# Designing a minibinder against SufE

The target is the Fe-S metabolism protein SufE from Chloroflexota, possibly a single domain of it.

Target sequence: MKSIEQTEQEIIEEFEQFPDIDSKYSHLFKLGNDLPEMNPSLKNEDTLVKGCQSKLWFQLSQDDGKLHLHVDSDSMVIKGIGALFVRLVEGRQAEEIGNLSLDFIDRLNVWKLASDRNNGLLAMIDHLHKQAEALSEEH

Starting binder: PSYEEQVEQARKDYIEGTDKFLESAKEKMIFSKKEGNKEALESANEKEKKLKEAKSKIEKSNDLNELEGLGLFAADLNVELLYLYKQLQEAHAQ

Modelled complex:
Amino acid sequence: MKSIEQTEQEIIEEFEQFPDIDSKYSHLFKLGNDLPEMNPSLKNEDTLVKGCQSKLWFQLSQDDGKLHLHVDSDSMVIKGIGALFVRLVEGRQAEEIGNLSLDFIDRLNVWKLASDRNNGLLAMIDHLHKQAEALSEEH
Amino acid sequence: PSYEEQVEQARKDYIEGTDKFLESAKEKMIFSKKEGNKEALESANEKEKKLKEAKSKIEKSNDLNELEGLGLFAADLNVELLYLYKQLQEAHAQ
Repeated sequence: MKSIEQTEQEIIEEFEQFPDIDSKYSHLFKLGNDLPEMNPSLKNEDTLVKGCQSKLWFQLSQDDGKLHLHVDSDSMVIKGIGALFVRLVEGRQAEEIGNLSLDFIDRLNVWKLASDRNNGLLAMIDHLHKQAEALSEEH
Repeated sequence: PSYEEQVEQARKDYIEGTDKFLESAKEKMIFSKKEGNKEALESANEKEKKLKEAKSKIEKSNDLNELEGLGLFAADLNVELLYLYKQLQEAHAQ
């Protein structure tokens, strides 16, 4: 299985293929739109990321010691970012994602609008870390 | 940096991004202004208007939380516009 760092680098190289900000946003939209539909029963107050300006649901589960991340949002941009995290998290152990951060997003050159002060993205990564910590304590 | 410095930098960044979205929309509308899908054209015009309104709100805001929301709203409008202009361009190309 590729490391998180290798997967981040692949994502960075993938986005480097797009010459302008519109094509990068189009690709981000496609990645979010390609996500499986999140089960509506999983969209509740416990999975809703607090502090995010858009509605964002994150549900992290574990099956046979492997993580599965379900994401949905009413923002196409945020849902696309969520899809990148699905790719980074899927099939890993909870202990592996403790150091996962937003730093790789800055290297995609799509996020000029998302300074290091983007509260929605900060809330998303904080929510993910809390769910991962809770799951790692179960195993 | 101070809160005021963070606000100024965020405003500058979101104005720059929104201006690029508006410039892109103007360019794509040029290739799309022909007869065809009136509903998509009306939707695109409405979303361009909302994008300009968002820029005006960004220019006036002194709240980082509000700026972040406006920036995201502008980016989502841009994605919707890209889809609509593709529909309008494909309809005319065929």

All structures here are computed, so every effect on binding is a prediction rather than a measurement.

## Helix 3 and the surface around target Y25

What does A75→P do in helix 3 of the starting binder, our first template? It is predicted to impair binding severely. Alanine rests against target Y25, whereas the proline variant finds no reliable binding pose. Proline lacks a backbone NH and probably distorts the helix.

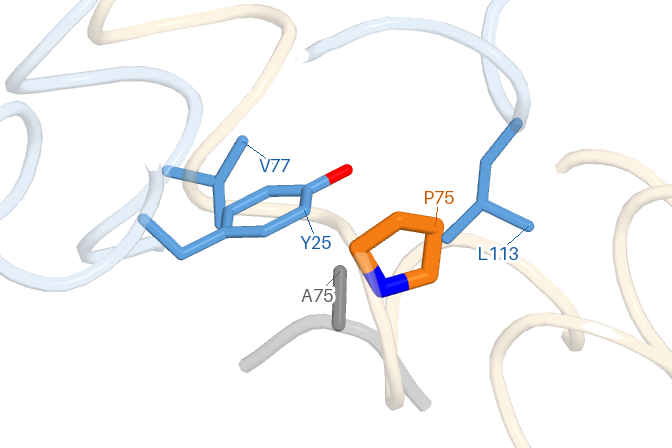
Binder A75→P, laid onto the earlier pose near target Y25, V77 and L113, with the old side chain gray, the new one orange and target residues blue. The close-ups each come from a single predicted structure, whose polar contacts are dashed; the text follows the consensus of the predictions, so the two can differ.

How does N78→F fare on the same helix? The modelled interface improves greatly. Asparagine hydrogen-bonds to target D22, while phenylalanine lies against target I21, D22 and Y25, suggesting that covering this partly nonpolar patch is worth more than the bond. Binder D13 and Y14 also gain contacts with target W111, and D13 pairs with target R117. This variant becomes the template.

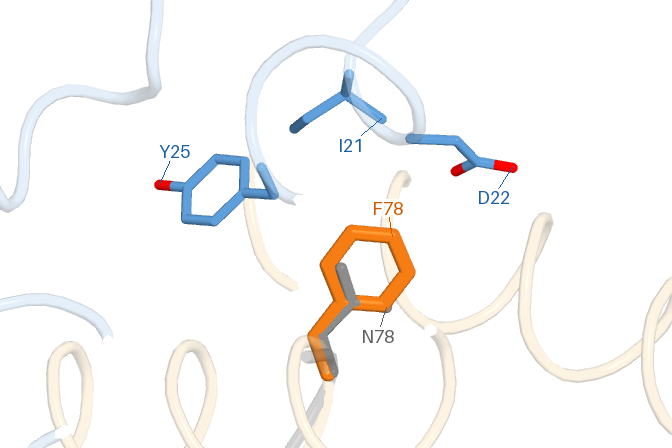
Binder N78→F beside target I21, D22 and Y25.

Would D76→I work nearby? Predicted binding drops sharply. Aspartate hydrogen-bonds to target S75 and the backbone of target M76 and V77. Isoleucine can form no such bonds and only leans on V77, and the binder docks differently. The template keeps D76.

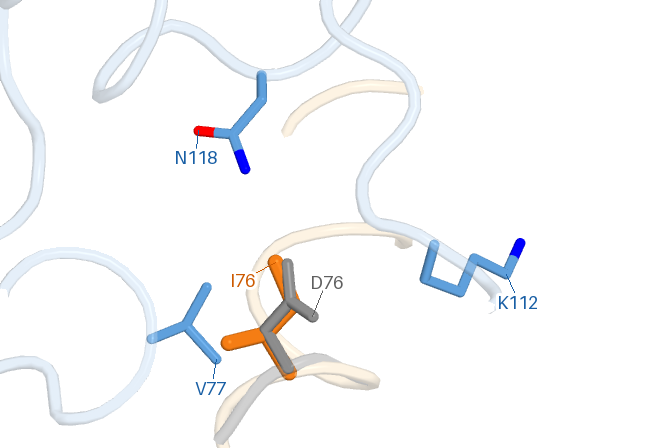
Binder D76→I near target V77, K112 and N118, with the old binder laid onto the new pose.

## Helix 1 and the target's K112–R117 stretch

What happens when Q6→I, D13→N and K20→E come together? They are predicted to improve binding, and all enter the template. Binder I6 reaches target R117, which glutamine did not steadily touch. N13 gives up aspartate's salt bridge to R117 and bond to target W111, but hydrogen-bonds to the backbone of target K112. Binder K20 lay against target I21, and E20 forms a salt bridge with K112. The charge reversal suits that lysine, although no substitution can be credited alone.

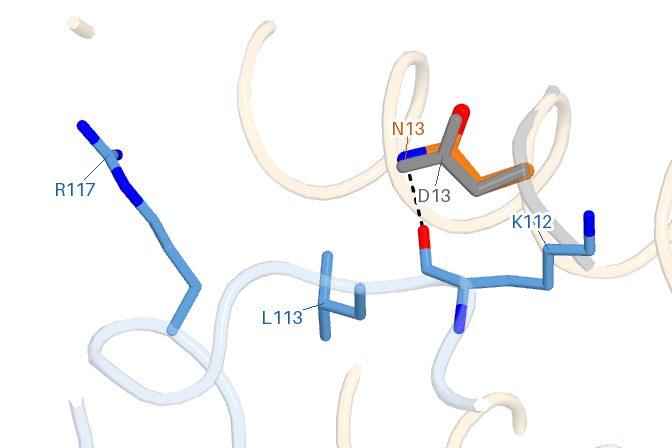
Binder D13→N beside target K112, L113 and R117.

And A10→L, on the same helix? The modelled interface deteriorates, so alanine stays. It nestles against target L113, while leucine holds no lasting contact. The larger side chain may not fit where the methyl group does.

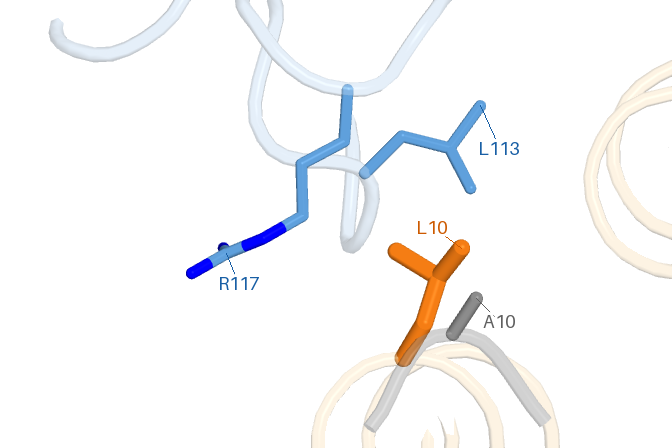
Binder A10→L near target L113 and R117.

## The middle of helix 3 and target S75–V77

How does the binder respond to D76→E, V79→R and E80→W together? The combination is predicted to impair binding and is set aside. Binder E76 loses aspartate's hydrogen bonds to target S75, M76 and V77. R79 keeps valine's contacts with target F29 and M76 but loses Y25, and W80 leaves M76. Glutamate may be too long, and arginine too polar for its nonpolar neighbours, but these effects cannot be separated.

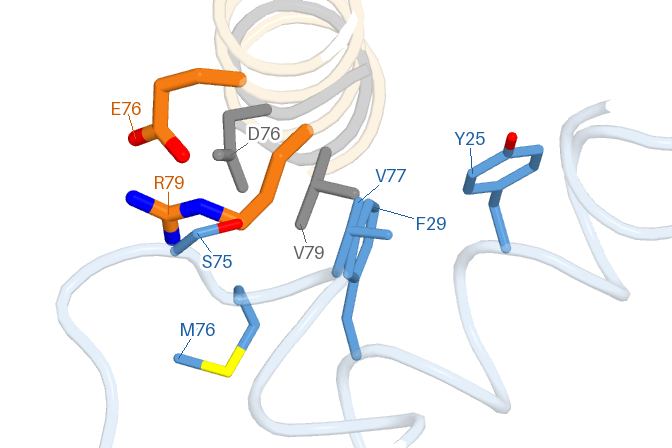
Binder V79→R and D76→E with target Y25, F29, S75, M76 and V77.

What about D76→S by itself? The modelled interface deteriorates badly. Serine only grazes target S75 and V77, without aspartate's hydrogen bonds. Alongside the isoleucine and glutamate variants, this suggests that the site needs a carboxylate at just the right reach. D76 remains.

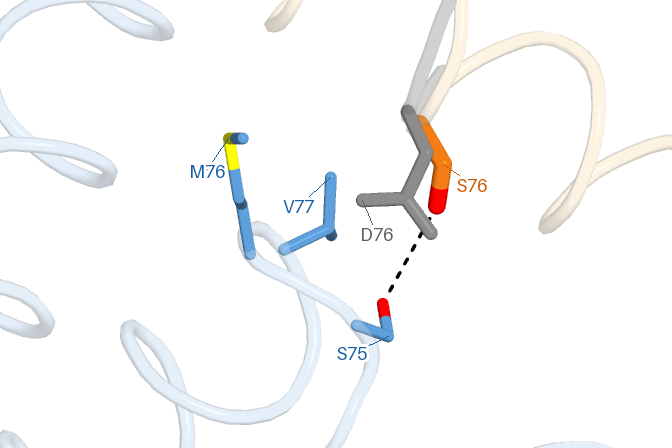
Binder D76→S beside target S75, M76 and V77.

Next door, what comes of A75→Y? It is predicted to impair binding heavily, and alanine is retained. In the template, alanine only brushes target Y25 and V77. Tyrosine presses against both, reaches target W111 and hydrogen-bonds to the backbone of target K112. Those added contacts do not explain the loss, though the ring may crowd a tight space.

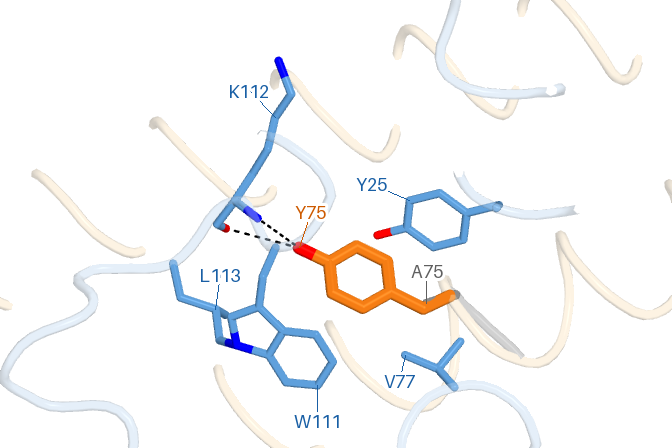
Binder A75→Y among target Y25, V77, W111, K112 and L113.

## The start of helix 3

Does G69→R make a difference? Predicted binding is essentially unchanged, and the template keeps glycine. Arginine lies along target Q53, which glycine scarcely meets, but this extra contact with a polar loop seems to be worth little.

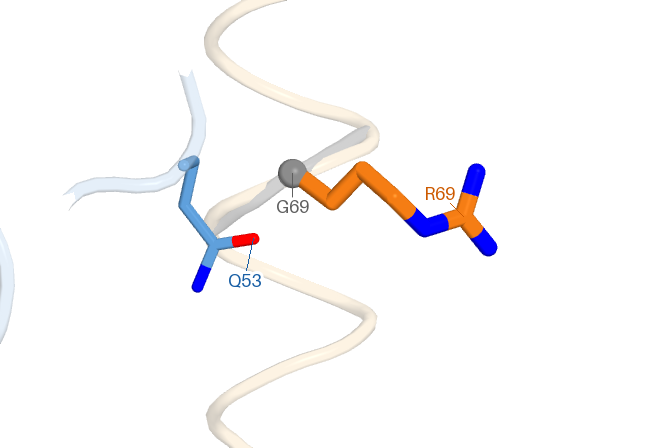
Binder G69→R next to target Q53.

What follows from L64→I? The modelled interface holds about level, so leucine stays. Leucine skims target L113, R117 and N119, and isoleucine skims only N119. Such light contacts probably leave little at stake between similar side chains.

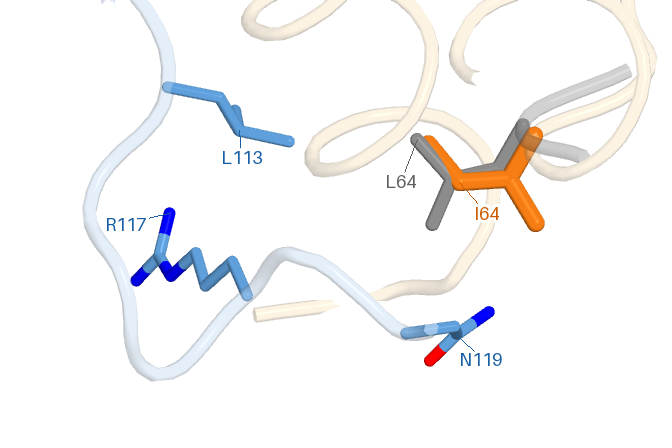
Binder L64→I near target L113, R117 and N119.

## Around target D22, and elsewhere on the binder

How does L82→R play out in helix 3? It is predicted to impair binding substantially and is not kept. Leucine sits against target D22 and Y25. Arginine forms a salt bridge with D22 but leaves Y25, and binder S24 loses its hydrogen bond to D22. The new charge pair apparently cannot repay those losses.

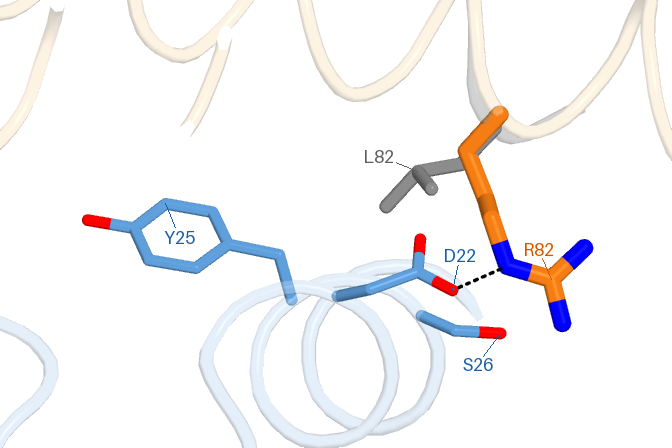
Binder L82→R with target D22, Y25 and S26.

What is the effect of K47→Y in helix 2? The modelled interface improves, and this variant becomes the template. Neither side chain steadily touches the target, and binder L72 even loses contact with target Q53, so the contacts offer no explanation. An effect on the binder's own fold is possible.

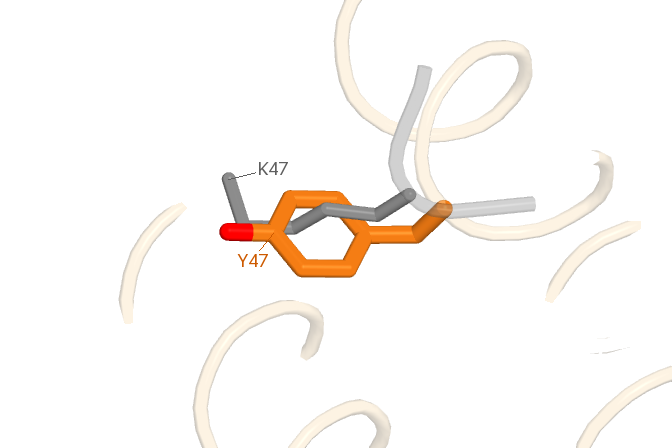
Binder K47→Y, with no target residue close enough to be drawn.

Where do N13→D, A25→T and S43→L lead as a group? Predicted binding hardly moves, and none is adopted. Binder D13 stays against target K112 and adds L113, but lacks asparagine's hydrogen bond to the K112 backbone. Binder positions 25 and 43 have no stable target contact before or after. That bond may be dispensable, unless the other substitutions offset its loss.

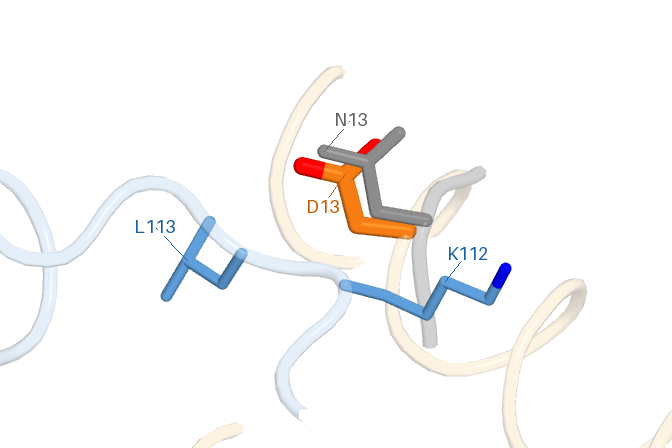
Binder N13→D beside target K112 and L113.

And S24→L in helix 1? It is predicted to impair binding, so serine remains. Its hydroxyl hydrogen-bonds to target D22, whereas leucine merely rests there, and binder F21 and F78 both lose target I21. The carboxylate seems to prefer a small hydrogen-bond donor on this side.

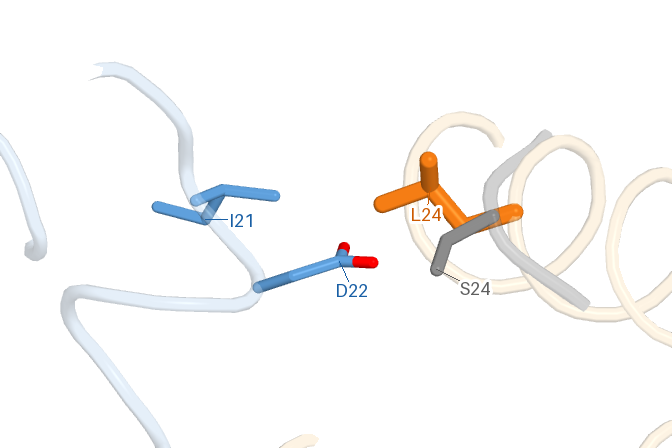
Binder S24→L near target I21 and D22.

What does L82→F bring? The modelled interface deteriorates markedly, and leucine is kept. Phenylalanine still meets target D22 but trades Y25 for target S26. Being hydrophobic is apparently not enough, perhaps because the rigid ring cannot settle where leucine does.

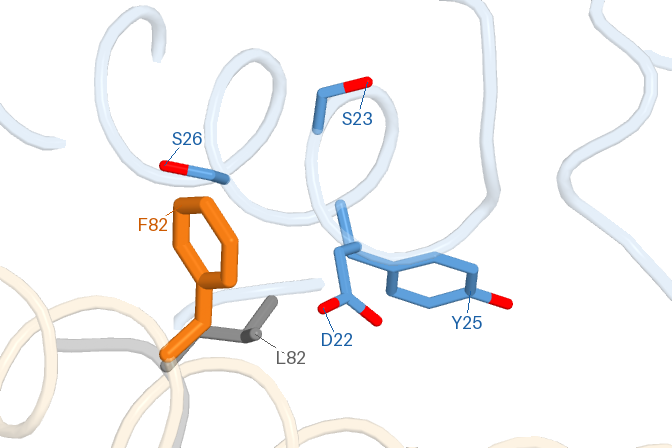
Binder L82→F with target D22, S23, Y25 and S26.

How does L82→A compare with the template? It is predicted to impair binding too, though less than arginine or phenylalanine did. Alanine touches target D22 but falls short of Y25. Every replacement tried here loses Y25, and the larger ones may add crowding. L82 stays.

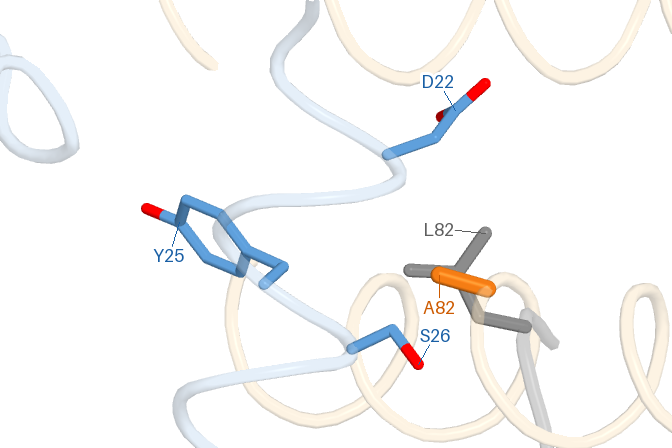
Binder L82→A near target D22, Y25 and S26.

## Helix 3 and target N118–L121

What results from combining E68→Q, L72→F and D76→S? The modelled interface deteriorates steeply, and the template stands. Binder Q68 still bonds to the backbone of target N119, but exchanges glutamate's bond to G120 for one to R117, and Q53 for L113. F72 keeps leucine's contact with target I78, leaves V77 and reaches W111, N118 and L121. S76 bonds to target S75 but not to the M76 and V77 backbone. D76→S alone already caused a large predicted loss, so the other substitutions cannot be judged here.

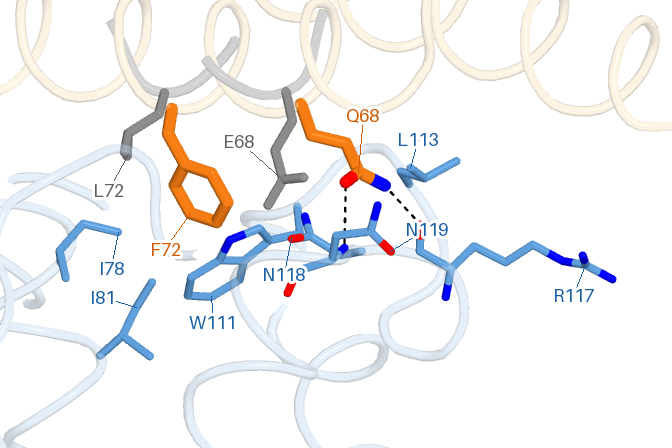
Binder E68→Q and L72→F among target I78, W111, L113, R117, N118 and N119.

## What SufE wants from a binder

The best design overall carries Q6→I, D13→N, K20→E, K47→Y and N78→F. It is predicted to bind far better than the starting design, with a confidently modelled interface.

Final binder: PSYEEIVEQARKNYIEGTDEFLESAKEKMIFSKKEGNKEALESANEYEKKLKEAKSKIEKSNDLNELEGLGLFAADLFVELLYLYKQLQEAHAQ

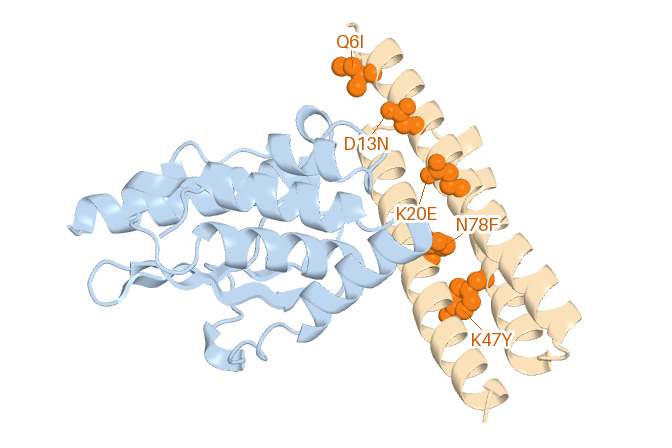
The final complex, with the target pale blue, the binder pale orange and side chains that differ from the start as orange spheres.

The predictions favor a helix 3 that combines precise hydrogen bonding with well-fitted nonpolar side chains. Binder position 76 wants aspartate, facing target S75 and the M76–V77 backbone. Position 78 favors an aromatic ring over target I21, D22 and Y25, and position 82 favors leucine against D22 and Y25. Binder V79 and L72 cover further nonpolar surface, and E68 bonds to the target's N119–G120 backbone, though none was tested alone.

On helix 1, the models favor serine at 24 for target D22 and, as a group, I6, N13 and E20 facing target R117 and K112. Tyrosine at binder position 47 is favored without any steady target contact.

The predictions argue against bulk at binder positions 10 and 75, proline at 75, leucine at 24, and replacing D76 or L82. Extra contacts, even a salt bridge, are not expected to help when they displace a side chain that already fits.